# Design review: a minibinder against a DUF1311 domain-containing protein

Target, a DUF1311 domain-containing protein from Comamonadaceae: MKHPLALLAAALAFGAAAQTTAPLLSKDEMQANLVRIEEQYDQSQARCKRVEGHSRELCNERARGERDVQVAELQFRSEPTPDNDEKLRLARAEARYSLALIGCKDFDGQSRVVCRNDARRARTDAKSEAKLQRQVAEVTLRSEGAVRARTAEAERVTQQQLAAARQRCEALPPEGRLNCMEDVRARFALP

Starting binder, 92 residues: LSPSVRRNIRQLIRLILKLLKAAGMLTPQIAKNITKLVAKVVKMTYDEGLPEDEIVAEVRKDLKAYGGISPEISEIIVELLQILINHIKSES

Predicted complex (target, then binder):
Amino acid sequence: MKHPLALLAAALAFGAAAQTTAPLLSKDEMQANLVRIEEQYDQSQARCKRVEGHSRELCNERARGERDVQVAELQFRSEPTPDNDEKLRLARAEARYSLALIGCKDFDGQSRVVCRNDARRARTDAKSEAKLQRQVAEVTLRSEGAVRARTAEAERVTQQQLAAARQRCEALPPEGRLNCMEDVRARFALP
Amino acid sequence: LSPSVRRNIRQLIRLILKLLKAAGMLTPQIAKNITKLVAKVVKMTYDEGLPEDEIVAEVRKDLKAYGGISPEISEIIVELLQILINHIKSES
């Protein structure tokens, strides 16, 4: 499982999409995907009816968790906001937790207690990390304007310095201008 | 510290350096200073258990002393480090 480089990837995705209020999917596209997810869930439930007892419980819970995650993934794809990224991370954490609790029924006594406590800790850790990633993404989005203004200002200053350097070259007698312009091109890394 | 918290610390350092690079303020000395600052924040938070306000005051002092970072970008870094402080304290 790859580390979530999501801090940087999410920030870039949020920077591109979160500046718009319009969803990336139309109402018709959203509905079509929800129908597809529901169809996949129905097929999974039909497969689960082929097993009984504990195996059916695991099968049904896995199917429910997958559906919940797919719905959250769809929402994030339509609107890739920090809030929807957090909701997706939470859906994954809850799905894993619910399935882990059912798996803990394979143990008795103290082993079951340890299994359940580990599942609770994993869910708590996942929720804490999801909150951290949302908070960082929100700060990053707010900072984009400040960063762009600084970059644009730096470019403006460079262009002003280049223009001034070119004007000084143009003030020279004609025989010195070509060498002067070549020095300017080298200093400003121009072709 | 847990492996996940250590990973988040490294990712936060990379994010701060990327922010400084995008703003045209990143130098090798500033990168070194930021790495040391984050390590100091972790020590003050985890090892020393200091209150957030005391840690933030030290961060602001260090960022001003480094120079070369605009007030706007410095405040963004402070906000990111406050988030880290609260994350570490919540895990402890």
């Amino acid at each position: 499982m790859k580390h979530p480089l999501a801090l940087l990837a999410a920030a870039l995705a949020f920077g591109a999409a979160a500046q718009t209020t319009a969803p990336l999917l139309s109402k018709d596209e959203m509905q079509a995907n929800l129908v597809r997810i529901e169809e996949q869930y129905d097929q999974s439930q039909a497969r689960c009816k082929r097993v009984e007892g504990h195996s059916r419980e695991l099968c049904n819970e896995r199917a429910r968790g997958e559906r919940d995650v797919q719905v959250a993934e769809l929402q994030f794809r339509s609107e890739p906001t920090p809030d929807n990224d957090e909701k997706l991370r939470l859906a994954r954490a809850e799905a894993r937790y619910s399935l882990a609790l059912i798996g803990c029924k394979d143990f008795d006594g103290q082993s079951r207690v340890v299994c359940r406590n580990d599942a609770r800790r994993a869910r708590t850790d996942a929720k804490s990390e999801a909150k951290l990633q949302r908070q960082v993404a929100e700060v990053t989005l707010r900072s984009e304007g400040a960063v762009r203004a600084r970059t644009a200002e730096a470019e403006r200053v460079t262009q002003q310095q280049l223009a001034a350097a070119r004007q000084r070259c143009e003030a020279l007698p004609p025989e010195g201008r070509l060498n002067c312009m070549e020095d300017v091109r080298a200093r400003f890394a121009l072709p | 510290l847990s492996p996940s918290v250590r990973r988040n610390i490294r990712q936060l350092i990379r994010l701060i350096l990327k922010l400084l690079k995008a703003a045209g303020m990143l130098t090798p000395q500033i990168a070194k200073n930021i790495t040391k600052l984050v390590a100091k924040v972790v020590k003050m938070t985890y090892d020393e258990g200091l209150p957030e306000d005391e840690i933030v005051a030290e961060v602001r002092k260090d960022l001003k002393a480094y120079g070369g970072i605009s007030p706007e970008i410095s405040e963004i870094i402070v906000e990111l480090l406050q988030i880290l402080i609260n994350h570490i304290k919540s895990e402890s």

The site was a helical stretch of the target from D125 to R150. One end carried the acidic D125 and E129, the middle offered the hydrophobic L132, V136 and V139, and the other end held the basic R142 and R150. Throughout, residues numbered 125 or higher belong to the target and the rest to the binder.

The starting binder laid helix 4 along this stretch, with H87 against L132, I83 against Q135 and V136, E79 and L80 against V139, and I76 against S143. N8 of helix 1 also met L132, while M25, S70 and E72 gathered around R150. All structures and binding outcomes here were predicted from modeled complexes, and none was measured.

## The loop beside R150

R14Q/M25E, that is, the double replacement R14→Q/M25→E, probably improved binding. The loop residue M25 had rested against R150, and glutamate turned that contact into a salt bridge. Position 14 in helix 1 had no consistent contact with the target as either residue. Pairing a carboxylate with the arginine was therefore the likelier source of the gain, although neither replacement was tested alone. Both were kept, and this mutant became the current lead.

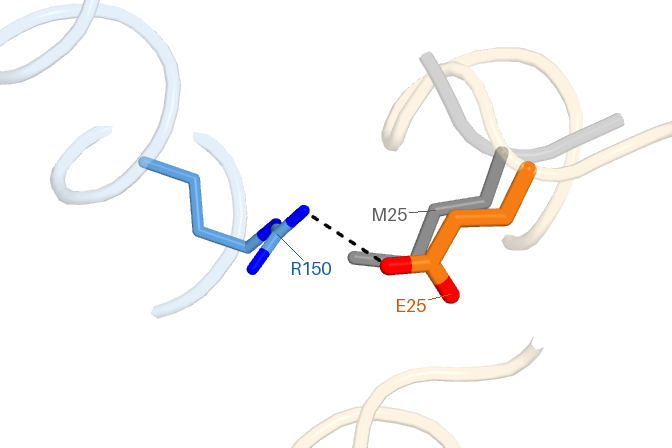
M25→E beside target R150, with the old side chain in gray, the new one in orange and the target residue in blue. Each close-up shows one of several predicted models, with close polar atoms joined by dashes; the description keeps to bonds found in a majority of the models.

## Helix 4 along the target helix

Mutant I83→V had diminished predicted binding and was not kept. Isoleucine had reached both Q135 and V136, whereas valine, one carbon shorter, reached only Q135. A new contact between I73 and V147 apparently did not make up for the lost hydrophobic contact with V136.

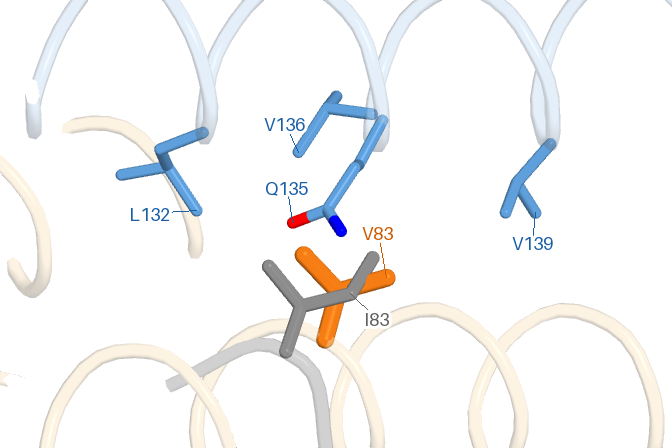
I83→V with target L132, Q135, V136 and V139.

For L80→Y, the computed verdict was stabilizing for binding. Tyrosine retained the leucine's contact with V139 and added a hydrogen bond to T140. A nonpolar ring tipped with a hydroxyl plausibly suited a spot where valine and threonine lie side by side. Elsewhere, Q11 gained a hydrogen bond to Q133 and I83 reached L132, while E91 lost a hydrogen bond to S128. The current lead now carried R14→Q/M25→E/L80→Y.

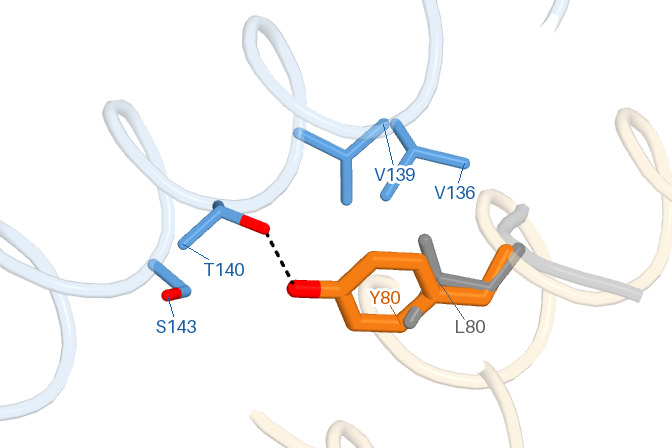
L80→Y with target V136, V139, T140 and S143.

Y80→E was evaluated next, and the prediction was strongly unfavorable. The mutant could not be placed reliably on the target, so its contacts were unknown. Glutamate removed the ring that had covered V139 and presumably brought a charge against a largely nonpolar surface, where shedding its water would be costly. The current lead kept Y80.

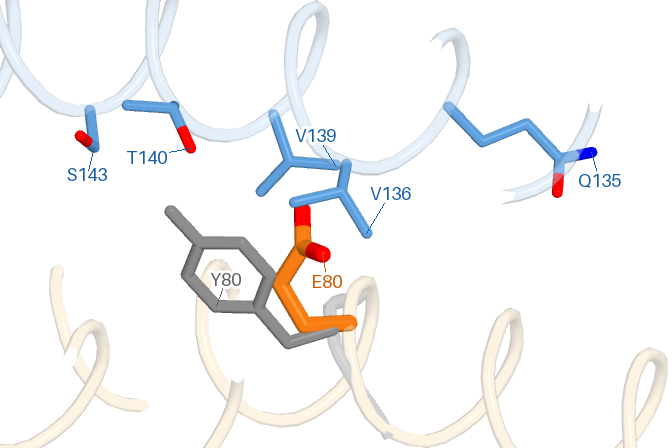
Y80→E, overlaid on the current lead's pose, with target Q135, V136, V139, T140 and S143.

H87→K probably made no difference to binding. Near the end of helix 4, histidine had lain against S128 and L132 and hydrogen-bonded to S128. Lysine kept that bond and the L132 contact and formed a salt bridge with E129, and E91 no longer sat close to the like-charged D125. These seemingly helpful changes brought no clear gain, perhaps because exposed ion pairs compete with water. H87 stayed.

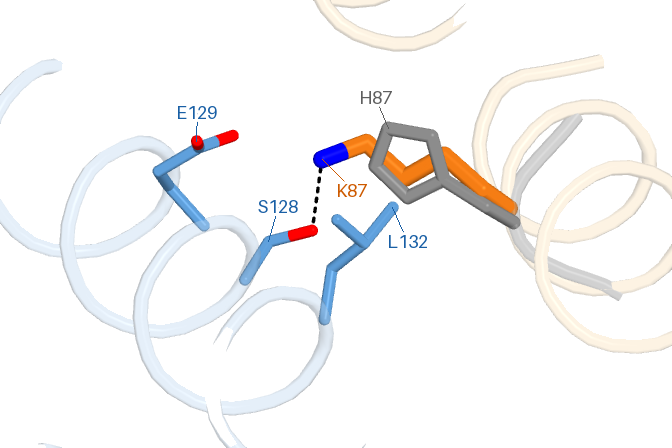
H87→K, with the earlier binder overlaid on the new pose, beside target S128, E129 and L132.

Mutant L15→M/I83→T showed greatly diminished binding in the prediction and was dropped. In helix 1, L15 had only grazed V136 and T140, and methionine made fuller contact with V136. Threonine at 83 kept Q135 but lost L132 and V136, and N8 lost its hydrogen bond to E129. The earlier valine result suggested that a shorter, more polar residue at 83 was costly, but the methionine's share could not be separated.

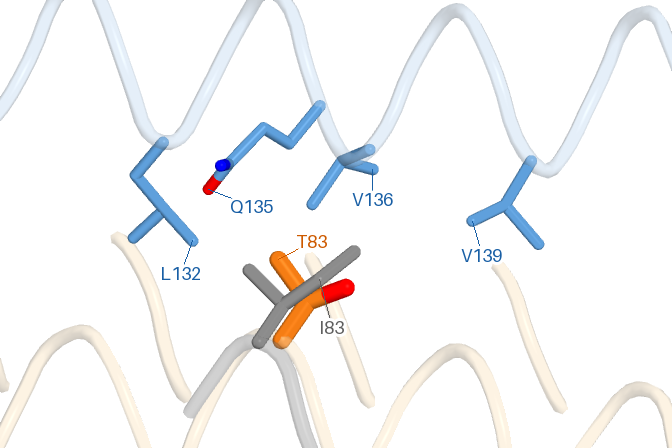
I83→T with target L132, Q135, V136 and V139.

## Helix 1 and the following loop

The modeled verdict on R7→K was neutral for binding. R7 in helix 1 had been at the edge of contact with E129, and lysine made no lasting contact at all. The charge was conserved and there seemed to be little interaction to lose. The current lead was unchanged.

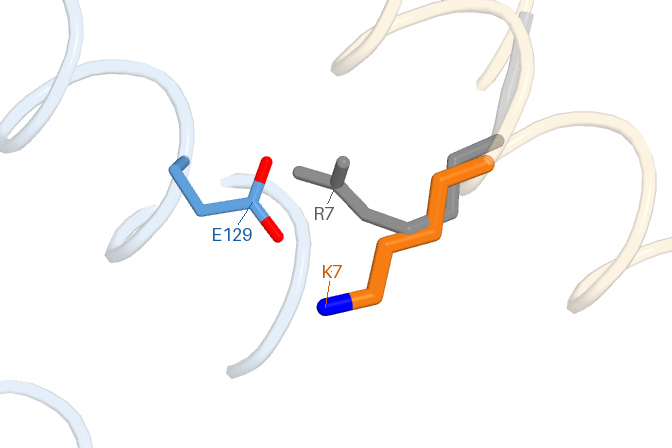
R7→K near target E129.

E25→Y was assessed for its effect on binding, and the predicted call was neutral. Tyrosine gave up the salt bridge with R150 but lay against the arginine and hydrogen-bonded to it, and the backbone of A23 gained a hydrogen bond to R150 as well. Arginine can pair with either a carboxylate or an aromatic ring, and here the two appeared roughly equivalent. E25 was retained.

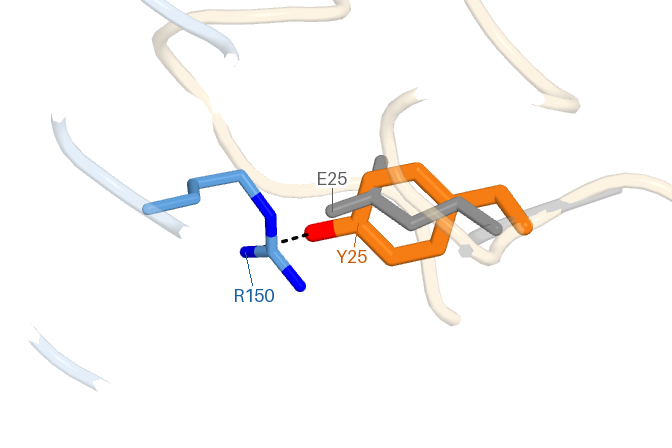
E25→Y beside target R150.

N8→L/Y66→M probably left binding about where it was. N8 in helix 1 had hydrogen-bonded to E129 and touched L132, and leucine kept only the L132 contact. Position 66 in helix 3 did not engage the target in either form. L19 gained contact with S143 and Y80 settled against T140, while I83 lost L132 and H87 lost S128. The gains and losses may have canceled, and neither replacement was kept.

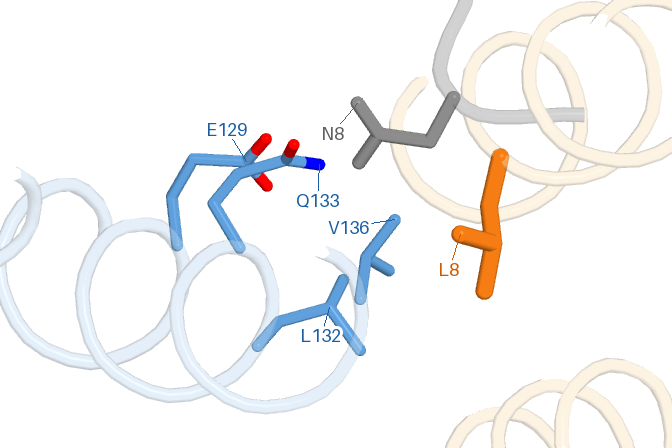
N8→L, from the double mutant, with target E129, L132, Q133 and V136.

In the single mutant N8→L, predicted binding was preserved. Leucine again met L132 without the bond to E129, L19 again reached S143, and the same I83 and H87 contacts disappeared. This tied most of the rearrangement to position 8 and suggested that Y66→M had mattered little. The current lead kept N8.

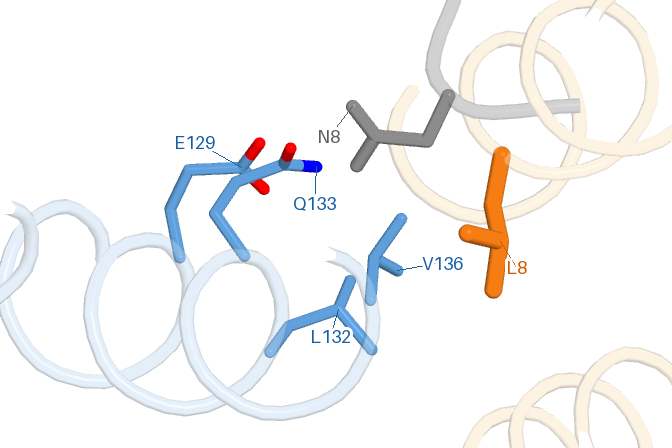
N8→L alone, with target E129, L132, Q133 and V136.

## The center of the site and its flanks

For Y80→Q/H87→M, the computed verdict was strongly destabilizing for binding, and the mutant was set aside. In the current lead, Y80 had engaged V139 and T140, and H87 had engaged S128 and L132. No dependable arrangement of the mutant complex emerged for comparison. Glutamine can hydrogen-bond but lacks the nonpolar bulk of leucine or tyrosine, so the result resembled that of Y80→E. A contribution from H87→M remained possible.

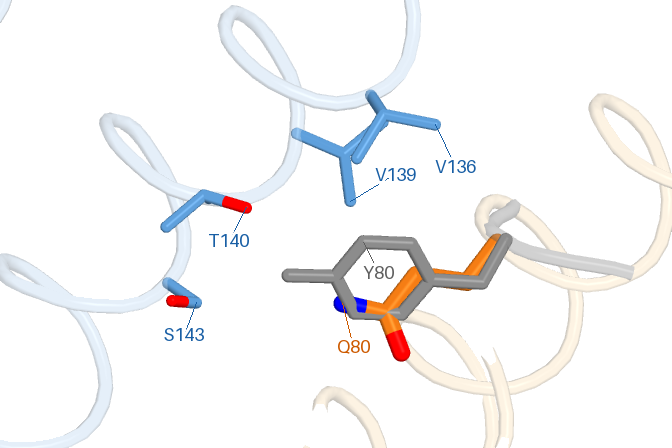
Y80→Q, overlaid on the current lead's pose, with target V136, V139, T140 and S143.

When A23→S was evaluated, the prediction was neutral. This helix 1 alanine had only brushed V147, and serine brushed V147 and R150. Its hydroxyl found no clear partner on the target, which probably explained the lack of effect. A23 stayed.

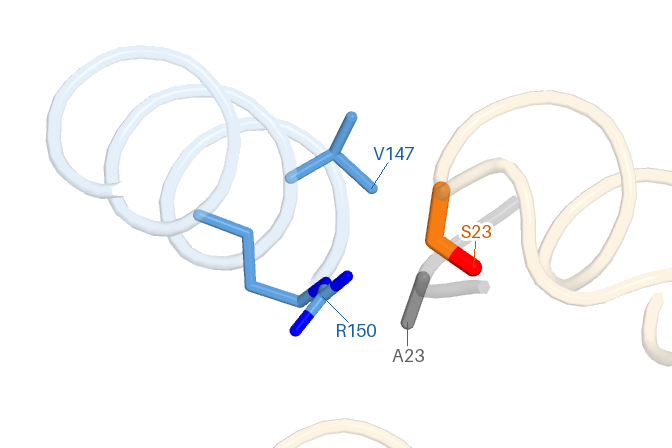
A23→S near target V147 and R150.

I73→M/H87→K probably had no net effect on binding. The replacements lay toward opposite ends of helix 4. Methionine at 73 shifted the contact from R150 to V147, while lysine at 87 kept L132, let go of S128 and again formed a salt bridge with E129. As with H87→K alone, E91 ceased to crowd D125, without evident benefit. Neither replacement was carried forward.

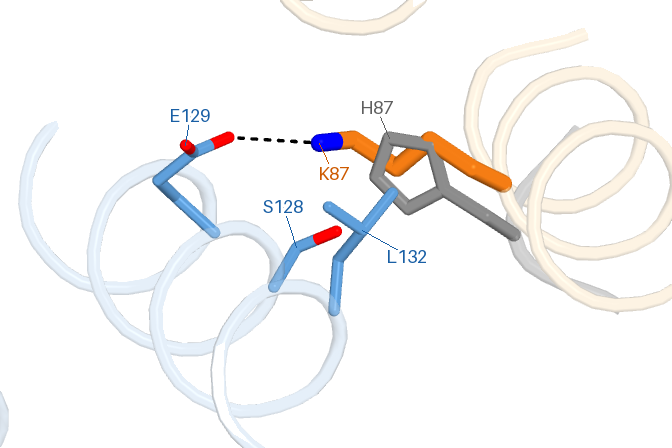
H87→K, from the double mutant, with target S128, E129 and L132.

Mutant Q11→W/S70→Y preserved modeled binding. In helix 1, tryptophan exchanged the glutamine's hydrogen bond to Q133 for broad contact with L132, Q133 and V136. In the loop before helix 4, tyrosine leaned on R150, which serine had scarcely reached. New contacts also appeared at D125 and T151, but N8 lost its bond to E129 and I83 lost L132. The larger side chains may have displaced about as much as they added, and the current lead stood.

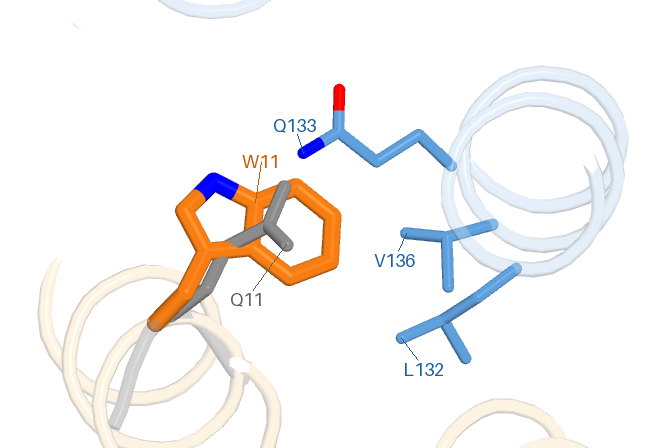
Q11→W, with the earlier binder overlaid on the new pose, beside target L132, Q133 and V136.

## Helix 4 opposite the target's arginines

The predicted verdict on E72→F was neutral for binding. In the current lead, E72 had made only marginal contact with R150. Phenylalanine spread across A146, V147 and R150, but the salt bridge from E25 to R150 disappeared, as did the contact of I83 with L132. The ring possibly competed with E25 for the same arginine. It was not adopted.

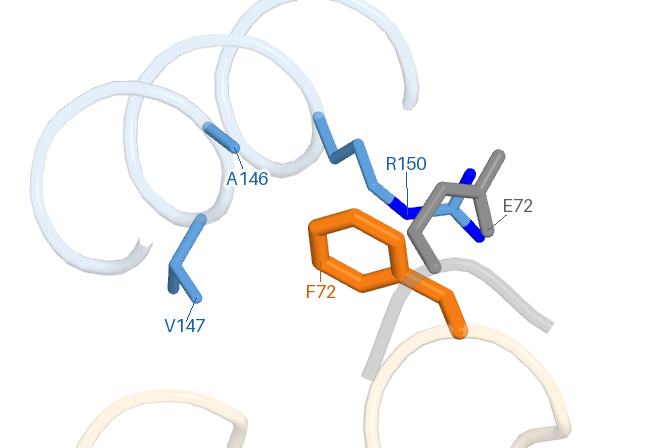
E72→F with target A146, V147 and R150.

E79→L was evaluated for binding, and the computed call was neutral. Glutamate had rested against V139 and formed a salt bridge with R142. Leucine touched both without the charge pairing, while I76 gained contact with R142, I83 with V139 and S70 with R150. Closer packing seemed to compensate for the lost salt bridge, and E79 remained.

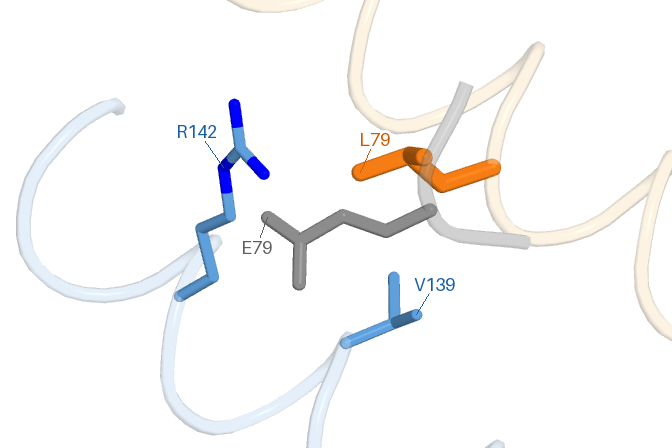
E79→L with target V139 and R142.

## The interface as a whole

The best design was R14→Q/M25→E/L80→Y, which was predicted to bind far better than the start and had a confidently modeled interface.

Its sequence: LSPSVRRNIRQLIQLILKLLKAAGELTPQIAKNITKLVAKVVKMTYDEGLPEDEIVAEVRKDLKAYGGISPEISEIIVEYLQILINHIKSES

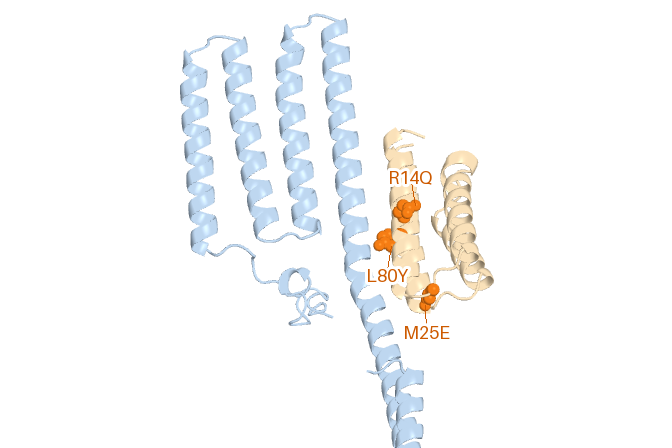
The whole final complex, with the target in pale blue, the binder in pale orange and the side chains of R14→Q/M25→E/L80→Y as orange spheres.

The predictions favored a binder whose helix 4 covered the target's hydrophobic middle, with positions 80 and 83 appearing to carry the interface. Position 80 did best with tyrosine, which offered nonpolar bulk to V139 and a hydrogen bond to T140. Position 83 did best with isoleucine, a hydrophobic side chain long enough to reach V136 and L132. At position 25 the predictions favored a partner for R150, with glutamate and tyrosine serving about equally.

The surrounding positions, including 8, 11, 72, 73, 79 and 87, each tolerated a replacement, but added bulk or an extra salt bridge there bought no predicted gain. The choices to avoid were glutamate at 80 and the shorter valine at 83. Evidence from double mutants also weighed against glutamine at 80 and threonine at 83.